# A nanobody against an EF-Tu-like domain

A phenylalanine, set in a strand among histidines, glutamates and glycines, is the most distinctive residue of this site. The target is a translation elongation factor EF-Tu-like domain-containing protein, possibly a single domain of it, and the binder is a nanobody. Every structure and every effect on binding described here is a computer prediction rather than a measurement.

Target sequence: MAEEEVGHITHFFPKISVAVIEVTAGTLKVGETIRIKGHTSDLTQTVDSLQQEHQQVAELKTGASGGLKVKEHVREGDKVFRVLEGS

Starting nanobody: QVQLVESGGGLVQAGGSLRLSCAASGSISGLLAKGWYRQAPGKQRELVATIFRSGTIVYADSVKGRFTISRDNAKNTVYLQMNSLKPEDTAVYYCRHVLARDDPLYYYWGQGTQVTVSS

The two are predicted to dock like this:
């Protein structure tokens, strides 16, 4: 799979299954496929929703911290990749 | 409950330098990121620099090599050193903190400080 690292997980809210992502490169958009990888995590999913400043947003740009709905438990330090063509 | 106060703005000639400060009061428990944004008249607010809790720093391309973000945790203060200033850096500069609280993120913004760079 071709992948581009876009950021990492810095916090996880288990009650609502929302991870906090810090975007360190590129832009993360609703509708994209992402992969979250860490020591205990390897999760591929579509980005169904993103939140910033208590609002749903279509994207998170480089330097943003935002909420990302995730299907499974993820951990601080897990890396987040955009999955590119052929995935 | 968190209040952010920017200082250090002003009028400066092109090529000059300014150092912005942002002091935080109130509880900063759960702090994930500190940063600076700016907004010029008629433009959208844009990232200048962010320092994440991990220590990772991100700069906007337009300021790389000229601006430096730093922090003093003992004073709950974040700084932006702005060197080699250009007229296009003229904007209101805002401090922003992101905190993780119980079940939501909170975003706190300062009131802004004006930076004007004359040619």

Numbering is sequential along each chain, with no antibody scheme applied. At the start, the nanobody's CDR3 lays L105 against target F13, V20 and G66, and pairs D103 with target K15. In CDR2, F52 rests on target E22 and G63, while R53 forms a salt bridge with target E76. Each round is compared with the parent sequence, the best design so far, which is replaced only when a variant outperforms it.

## CDR1 and CDR2 against the strands

Round 1 makes A33->L in CDR1, and the variant underperforms in silico. The alanine only grazes target S65, and with leucine no reliable complex is predicted. There may be too little room for a branched side chain here.

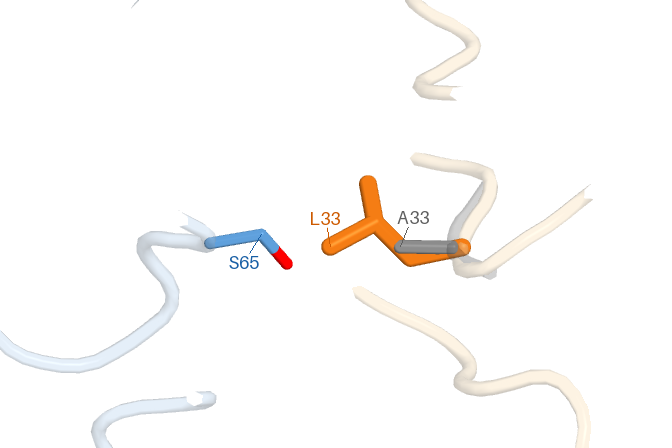
A33->L beside target S65, with the variant laid onto the earlier pose, the old side chain in gray, the new in orange and the target in blue. Throughout, dashed lines are the polar contacts of just the one model drawn; some don't hold up in repeat predictions, and the text doesn't count them.

Round 2, F52->Y + R53->E + R101->K, also underperforms and gives no dependable pose. In the parent sequence, F52 packs on target E22 and G63, R53 binds target E76 and the T10 backbone, and R101 in CDR3 brushes target F13. Reversing the charge that faces E76 is a plausible cause, but the three effects cannot be separated.

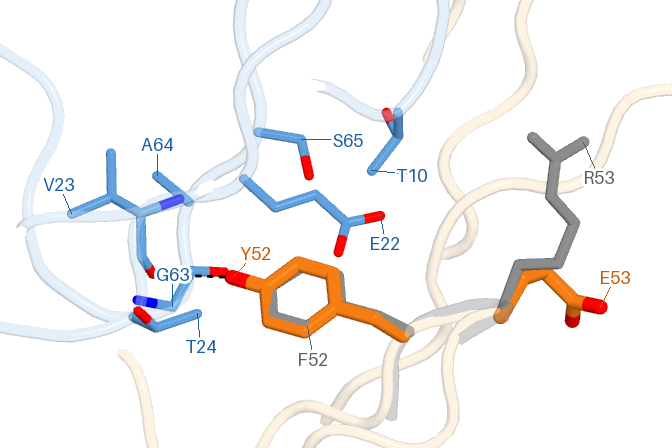
F52->Y + R53->E near target T10, E22 and G63.

## CDR3 around the target's phenylalanine

With P104->Y, round 3 outperforms the parent sequence by a wide margin and is carried forward. The proline hardly reaches target F13 and H54, whereas the tyrosine packs on H54. Framework L47 also gains target T62, and binder V58 loses G63. The benefit may come from the new packing or from freeing the loop of proline's backbone constraint.

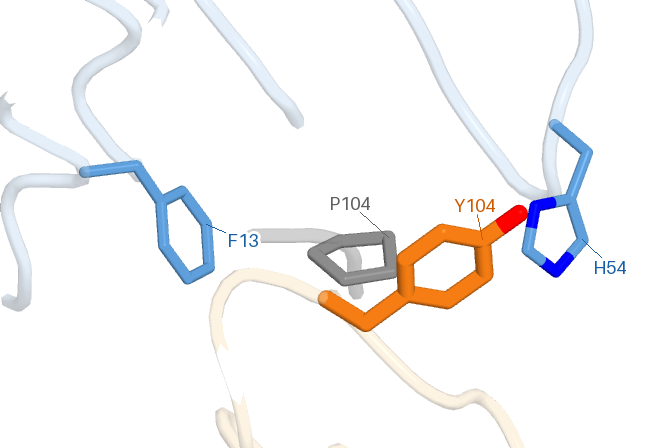
P104->Y with target F13 and H54.

The neighbouring substitution L105->M underperforms in round 4. Methionine keeps leucine's contacts with target F13, V20 and G66, and adds S65 and a backbone hydrogen bond to target H54, although binder L47 loses T62. The contacts offer no clear explanation; perhaps the branched, less flexible leucine fits this hydrophobic patch better.

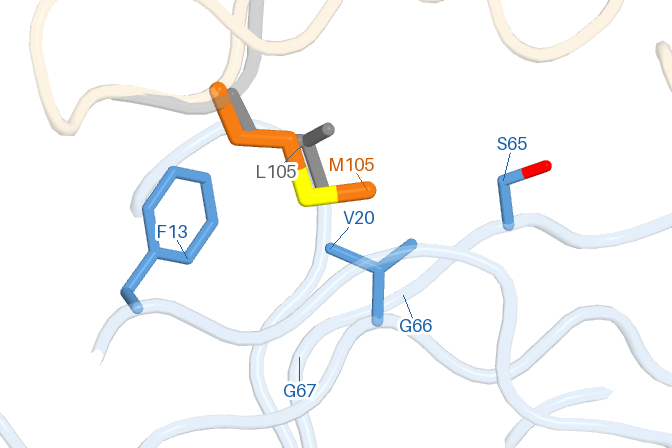
L105->M among target F13, V20, S65 and G66.

## Contacts spread over CDR2 and CDR3

Round 5 combines R53->I + Y104->K + Y107->Q and underperforms heavily in silico. Isoleucine gives up the arginine's bonds to target E76 and T10 and finds no lasting partner. Lysine still packs on target H54. Glutamine keeps target E53 but loses the tyrosine's packing on Q52 and its hydrogen bond to the S65 backbone. The losses at either 53 or 107 could account for the drop.

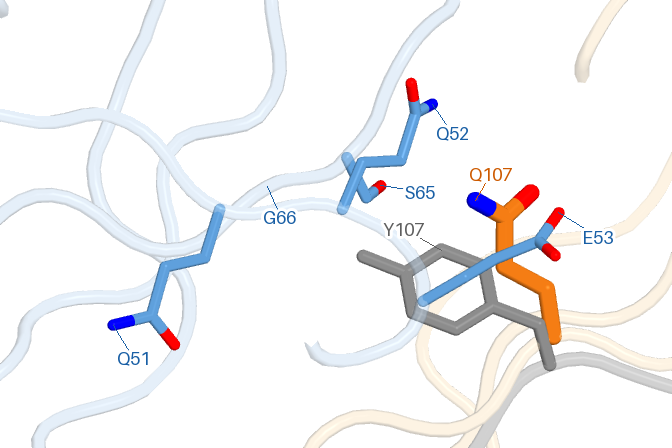
Y107->Q near target Q52, E53 and S65.

F52->Q + Y104->S + L105->M, in round 6, falls far below the parent sequence. The original side chains cover target E22, T24 and G63, target H54, and the F13 patch respectively, and the variant has no trustworthy pose. Methionine is already unfavorable alone, and removing two aromatic rings may add to the cost.

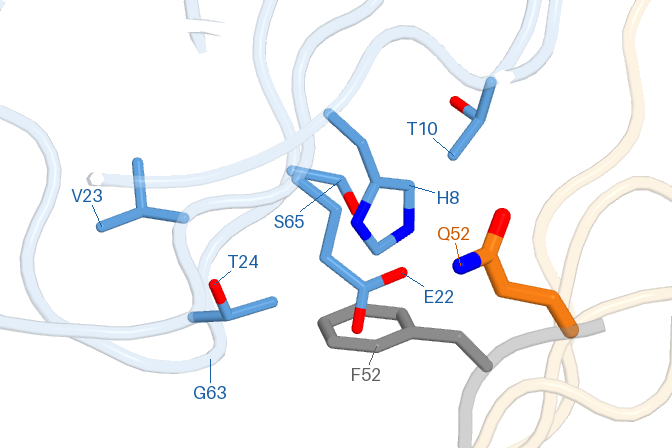
F52->Q near target H8, E22, T24 and G63.

In round 7, F52->Y + S54->D + L105->A likewise underperforms severely, with no convincing placement on the target. Tyrosine adds a hydroxyl to the ring lying on target E22, aspartate puts a charge where serine skims target H8, and alanine removes most of the side chain covering target F13 and V20. That lost hydrophobic cover is a likely contributor, though it is not tested alone.

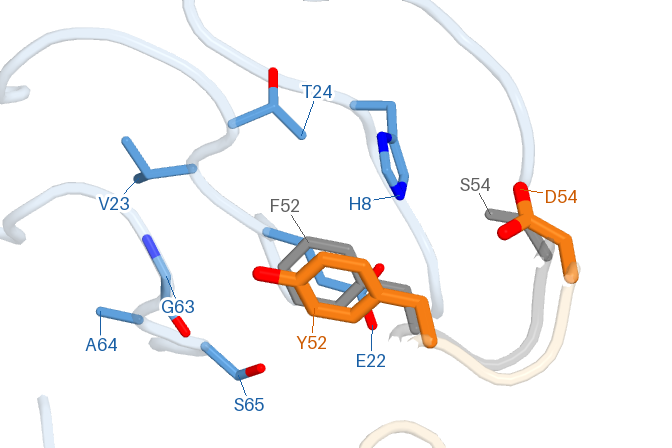
F52->Y + S54->D near target H8, E22 and G63, with the variant laid onto the earlier pose.

## CDR2 and the target's glutamate 76

Round 8 makes the single substitution R53->A, which underperforms by a large margin. The salt bridge to target E76 and the hydrogen bond to the T10 backbone vanish, leaving a faint touch on target E22. Binder L32 also loses T10. The long, positive side chain appears to anchor CDR2, which fits the outcomes of rounds 2 and 5.

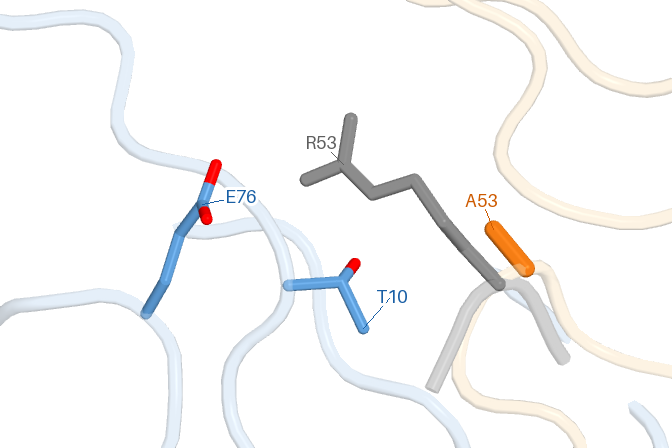
R53->A with target T10 and E76.

S54->L + T56->I + Y104->A outperforms in round 9 and becomes the parent sequence. Where serine only skims target H8, leucine packs on target E76, probably against the carbon portion of its side chain. Isoleucine lightly touches target H8 as well as the T24 that threonine grazes. Alanine gives up target H54 and just reaches F13. No single substitution can be credited, but tyrosine at 104 proves dispensable in this combination, so escaping proline may be part of the gain in round 3.

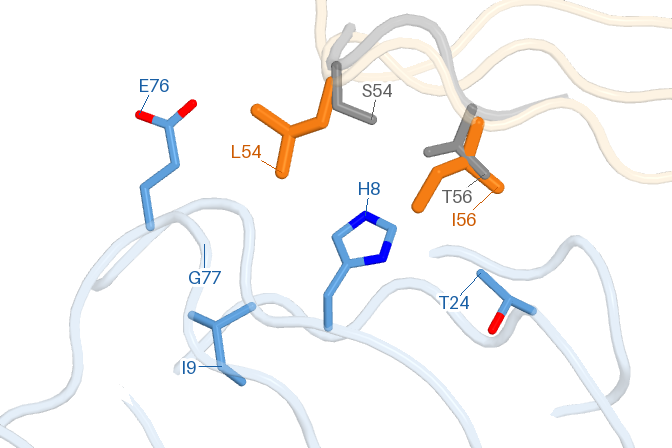
S54->L + T56->I near target H8, T24 and E76.

## The margins of CDR2 and CDR1

Round 10 brings T50->Q in CDR2, and it strongly underperforms in silico. Threonine makes only slight contact with target G63, while glutamine hydrogen-bonds to its backbone, and binder L105 gains a backbone bond to target H54. These additions do not explain the result. The longer side chain may be hard to accommodate so close to the target's main chain.

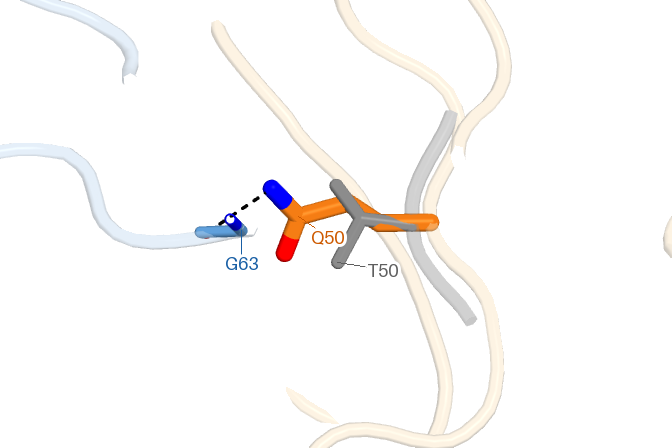
T50->Q beside target G63.

I56->H, in round 11, performs on a par with the parent sequence and is not kept. Histidine packs on target T24, which isoleucine, as with H8, only brushes. Binder A100 gains target F13, while framework Y37 loses its hydrogen bond to the G63 backbone. These small changes may cancel.

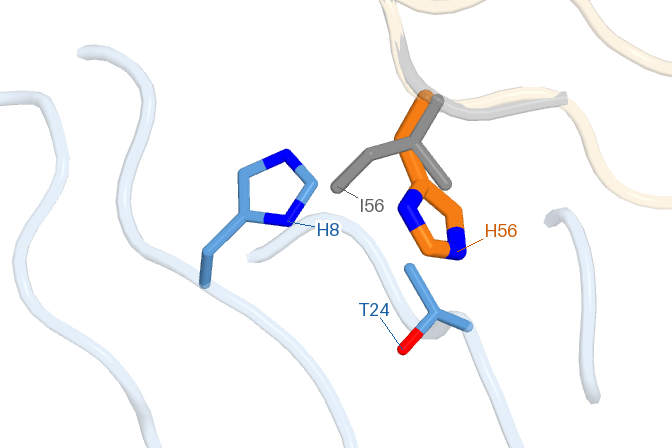
I56->H with target H8 and T24.

In round 12, L54->K makes no appreciable difference, so leucine stays. Packing on target E76 becomes a salt bridge, binder T50 gains a bond to the G63 backbone, and binder F52 loses target H8. With R53 already paired to E76, a second positive charge may have little to add.

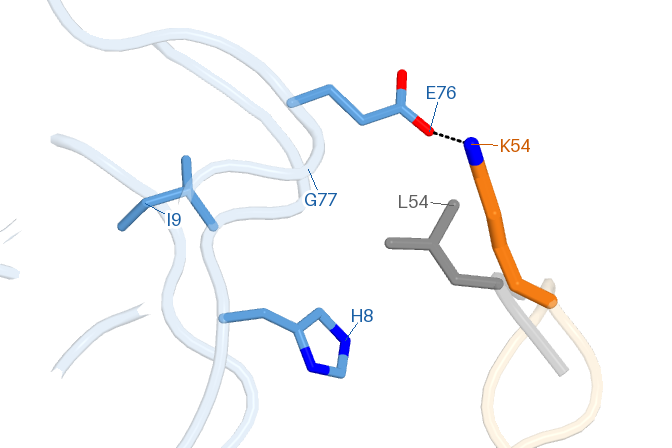
L54->K near target H8 and E76.

Round 13 tries L31->I in CDR1 and comes out level, leaving the parent sequence in place. Neither isomer holds a contact with the target, which fits a neutral result, although binder Y37 again loses its bond to G63.

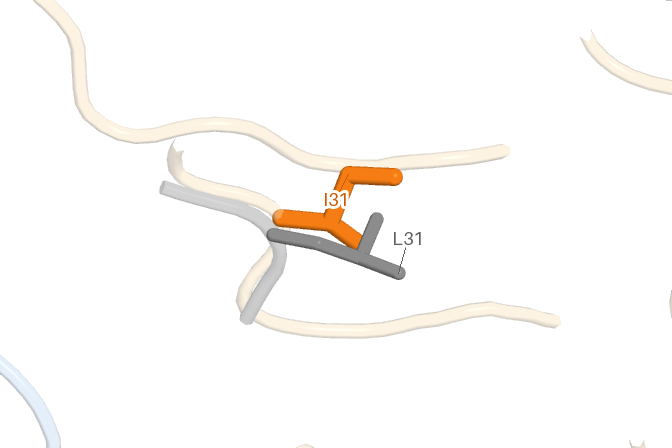
L31->I, with no target residue close enough to be drawn.

## CDR2 at the target's histidine 8

F52->D outperforms in silico in round 14 and is carried forward. Phenylalanine spreads over target H8, E22, V23, T24 and G63, whereas aspartate hydrogen-bonds to H8 and packs on E22, despite their like charges. Around it, binder L32 moves from target T10 to H11 and A100 gains F13. Binder R53 loses its T10 bond but packs on E76. A well-placed polar bond, together with this resettling, apparently outweighs both the lost ring and the repulsion.

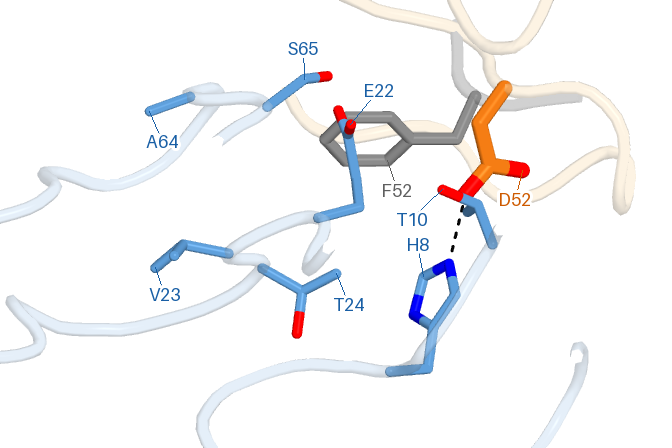
F52->D near target H8, E22 and T24.

An aspartate at a nearby position, I56->D, underperforms in round 15. Both side chains pack on target H8, so the contacts do not account for the difference. Aspartate gains no hydrogen bond here, and it may be costly to add negative charge to a region that already holds binder D52 and target E22.

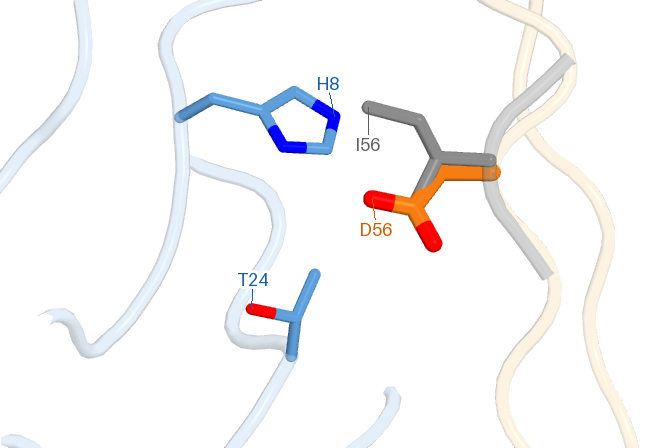
I56->D with target H8 and T24.

Round 16, D52->T, underperforms sharply. Threonine loses the hydrogen bond to target H8 and the packing on E22, and merely grazes H8, T10 and E76. Binder R53 stops packing on E76, L54 leaves H8, and even the salt bridge from binder D103 to target K15 disappears. The aspartate seems to help seat the whole nanobody.

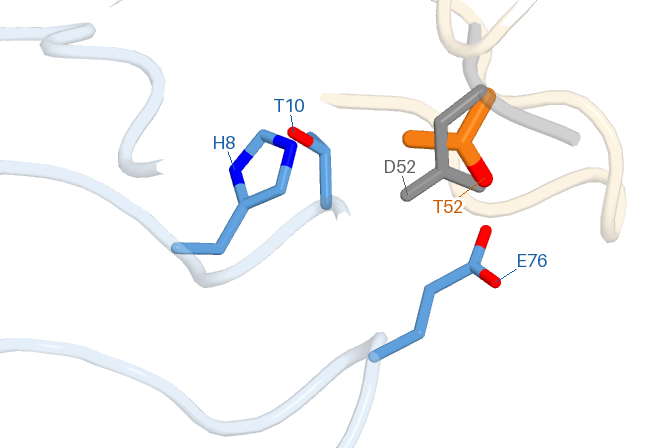
D52->T near target H8, T10 and E76, with the old binder laid onto the new pose.

D52->F + R53->S + A104->D underperforms in round 17. Phenylalanine recovers its broad packing but lacks the bond to target H8. Serine hydrogen-bonds to target E22 in place of the arginine's salt bridge to E76. Aspartate at 104 bonds to and packs on target H54, while framework W109 loses its bond to target E53. The new polar contacts apparently fail to make up for those surrendered.

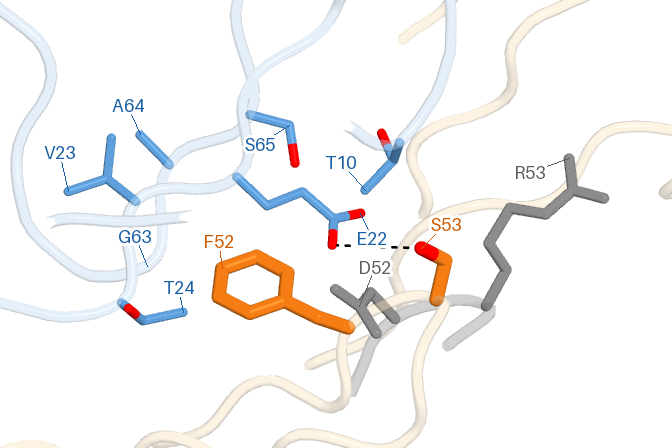
D52->F + R53->S near target T10, E22 and G63.

In round 18, the conservative D52->E underperforms in silico as well. Glutamate keeps the hydrogen bond to target H8 and packs on H8 and E22, and binder R53 regains the T10 backbone. Since the bond survives, the difference may lie in geometry, with the shorter aspartate reaching H8 at less cost in flexibility.

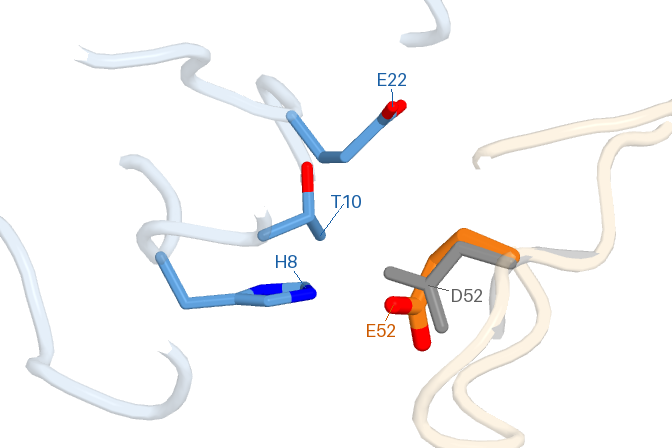
D52->E with target H8, T10 and E22.

## The assembled interface

The best design is that of round 14, which differs from the start by F52->D + S54->L + T56->I + P104->A. It far outperforms the starting nanobody in silico, and its interface is predicted with confidence.

Final nanobody: QVQLVESGGGLVQAGGSLRLSCAASGSISGLLAKGWYRQAPGKQRELVATIDRLGIIVYADSVKGRFTISRDNAKNTVYLQMNSLKPEDTAVYYCRHVLARDDALYYYWGQGTQVTVSS

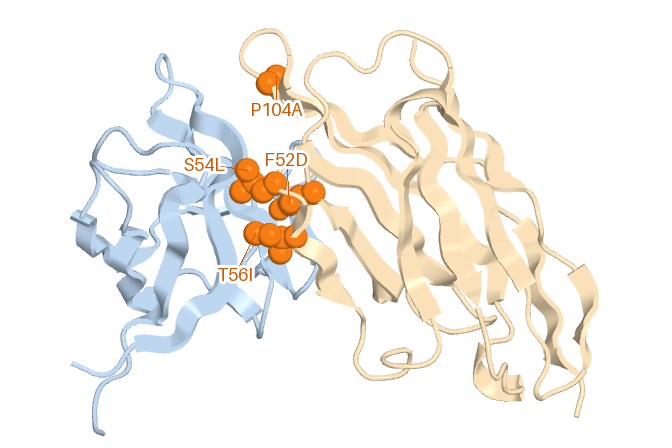
The whole final complex, with the target in pale blue, the binder in pale orange and the side chains that differ from the start as orange spheres.

In CDR2, the predictions favor a short acid at 52 to hydrogen-bond with target H8 and an arginine at 53 to pair with target E76. Leucine or lysine serves at 54, and isoleucine or histidine at 56. In CDR3, they favor leucine at 105 over target F13, V20 and G66, and a replacement for proline at 104, where tyrosine and alanine both appear in improved designs. Binder Y107 on target Q52, E53 and S65, and D103 on target K15, complete the modelled interface, though neither is varied alone.

The predictions weigh against larger side chains at binder positions 33 and 50, an acid at 56, methionine at 105, threonine or glutamate at 52, and any of the tested replacements for R53. On this surface, the computed gains appear to depend more on side-chain length and placement than on simply adding contacts.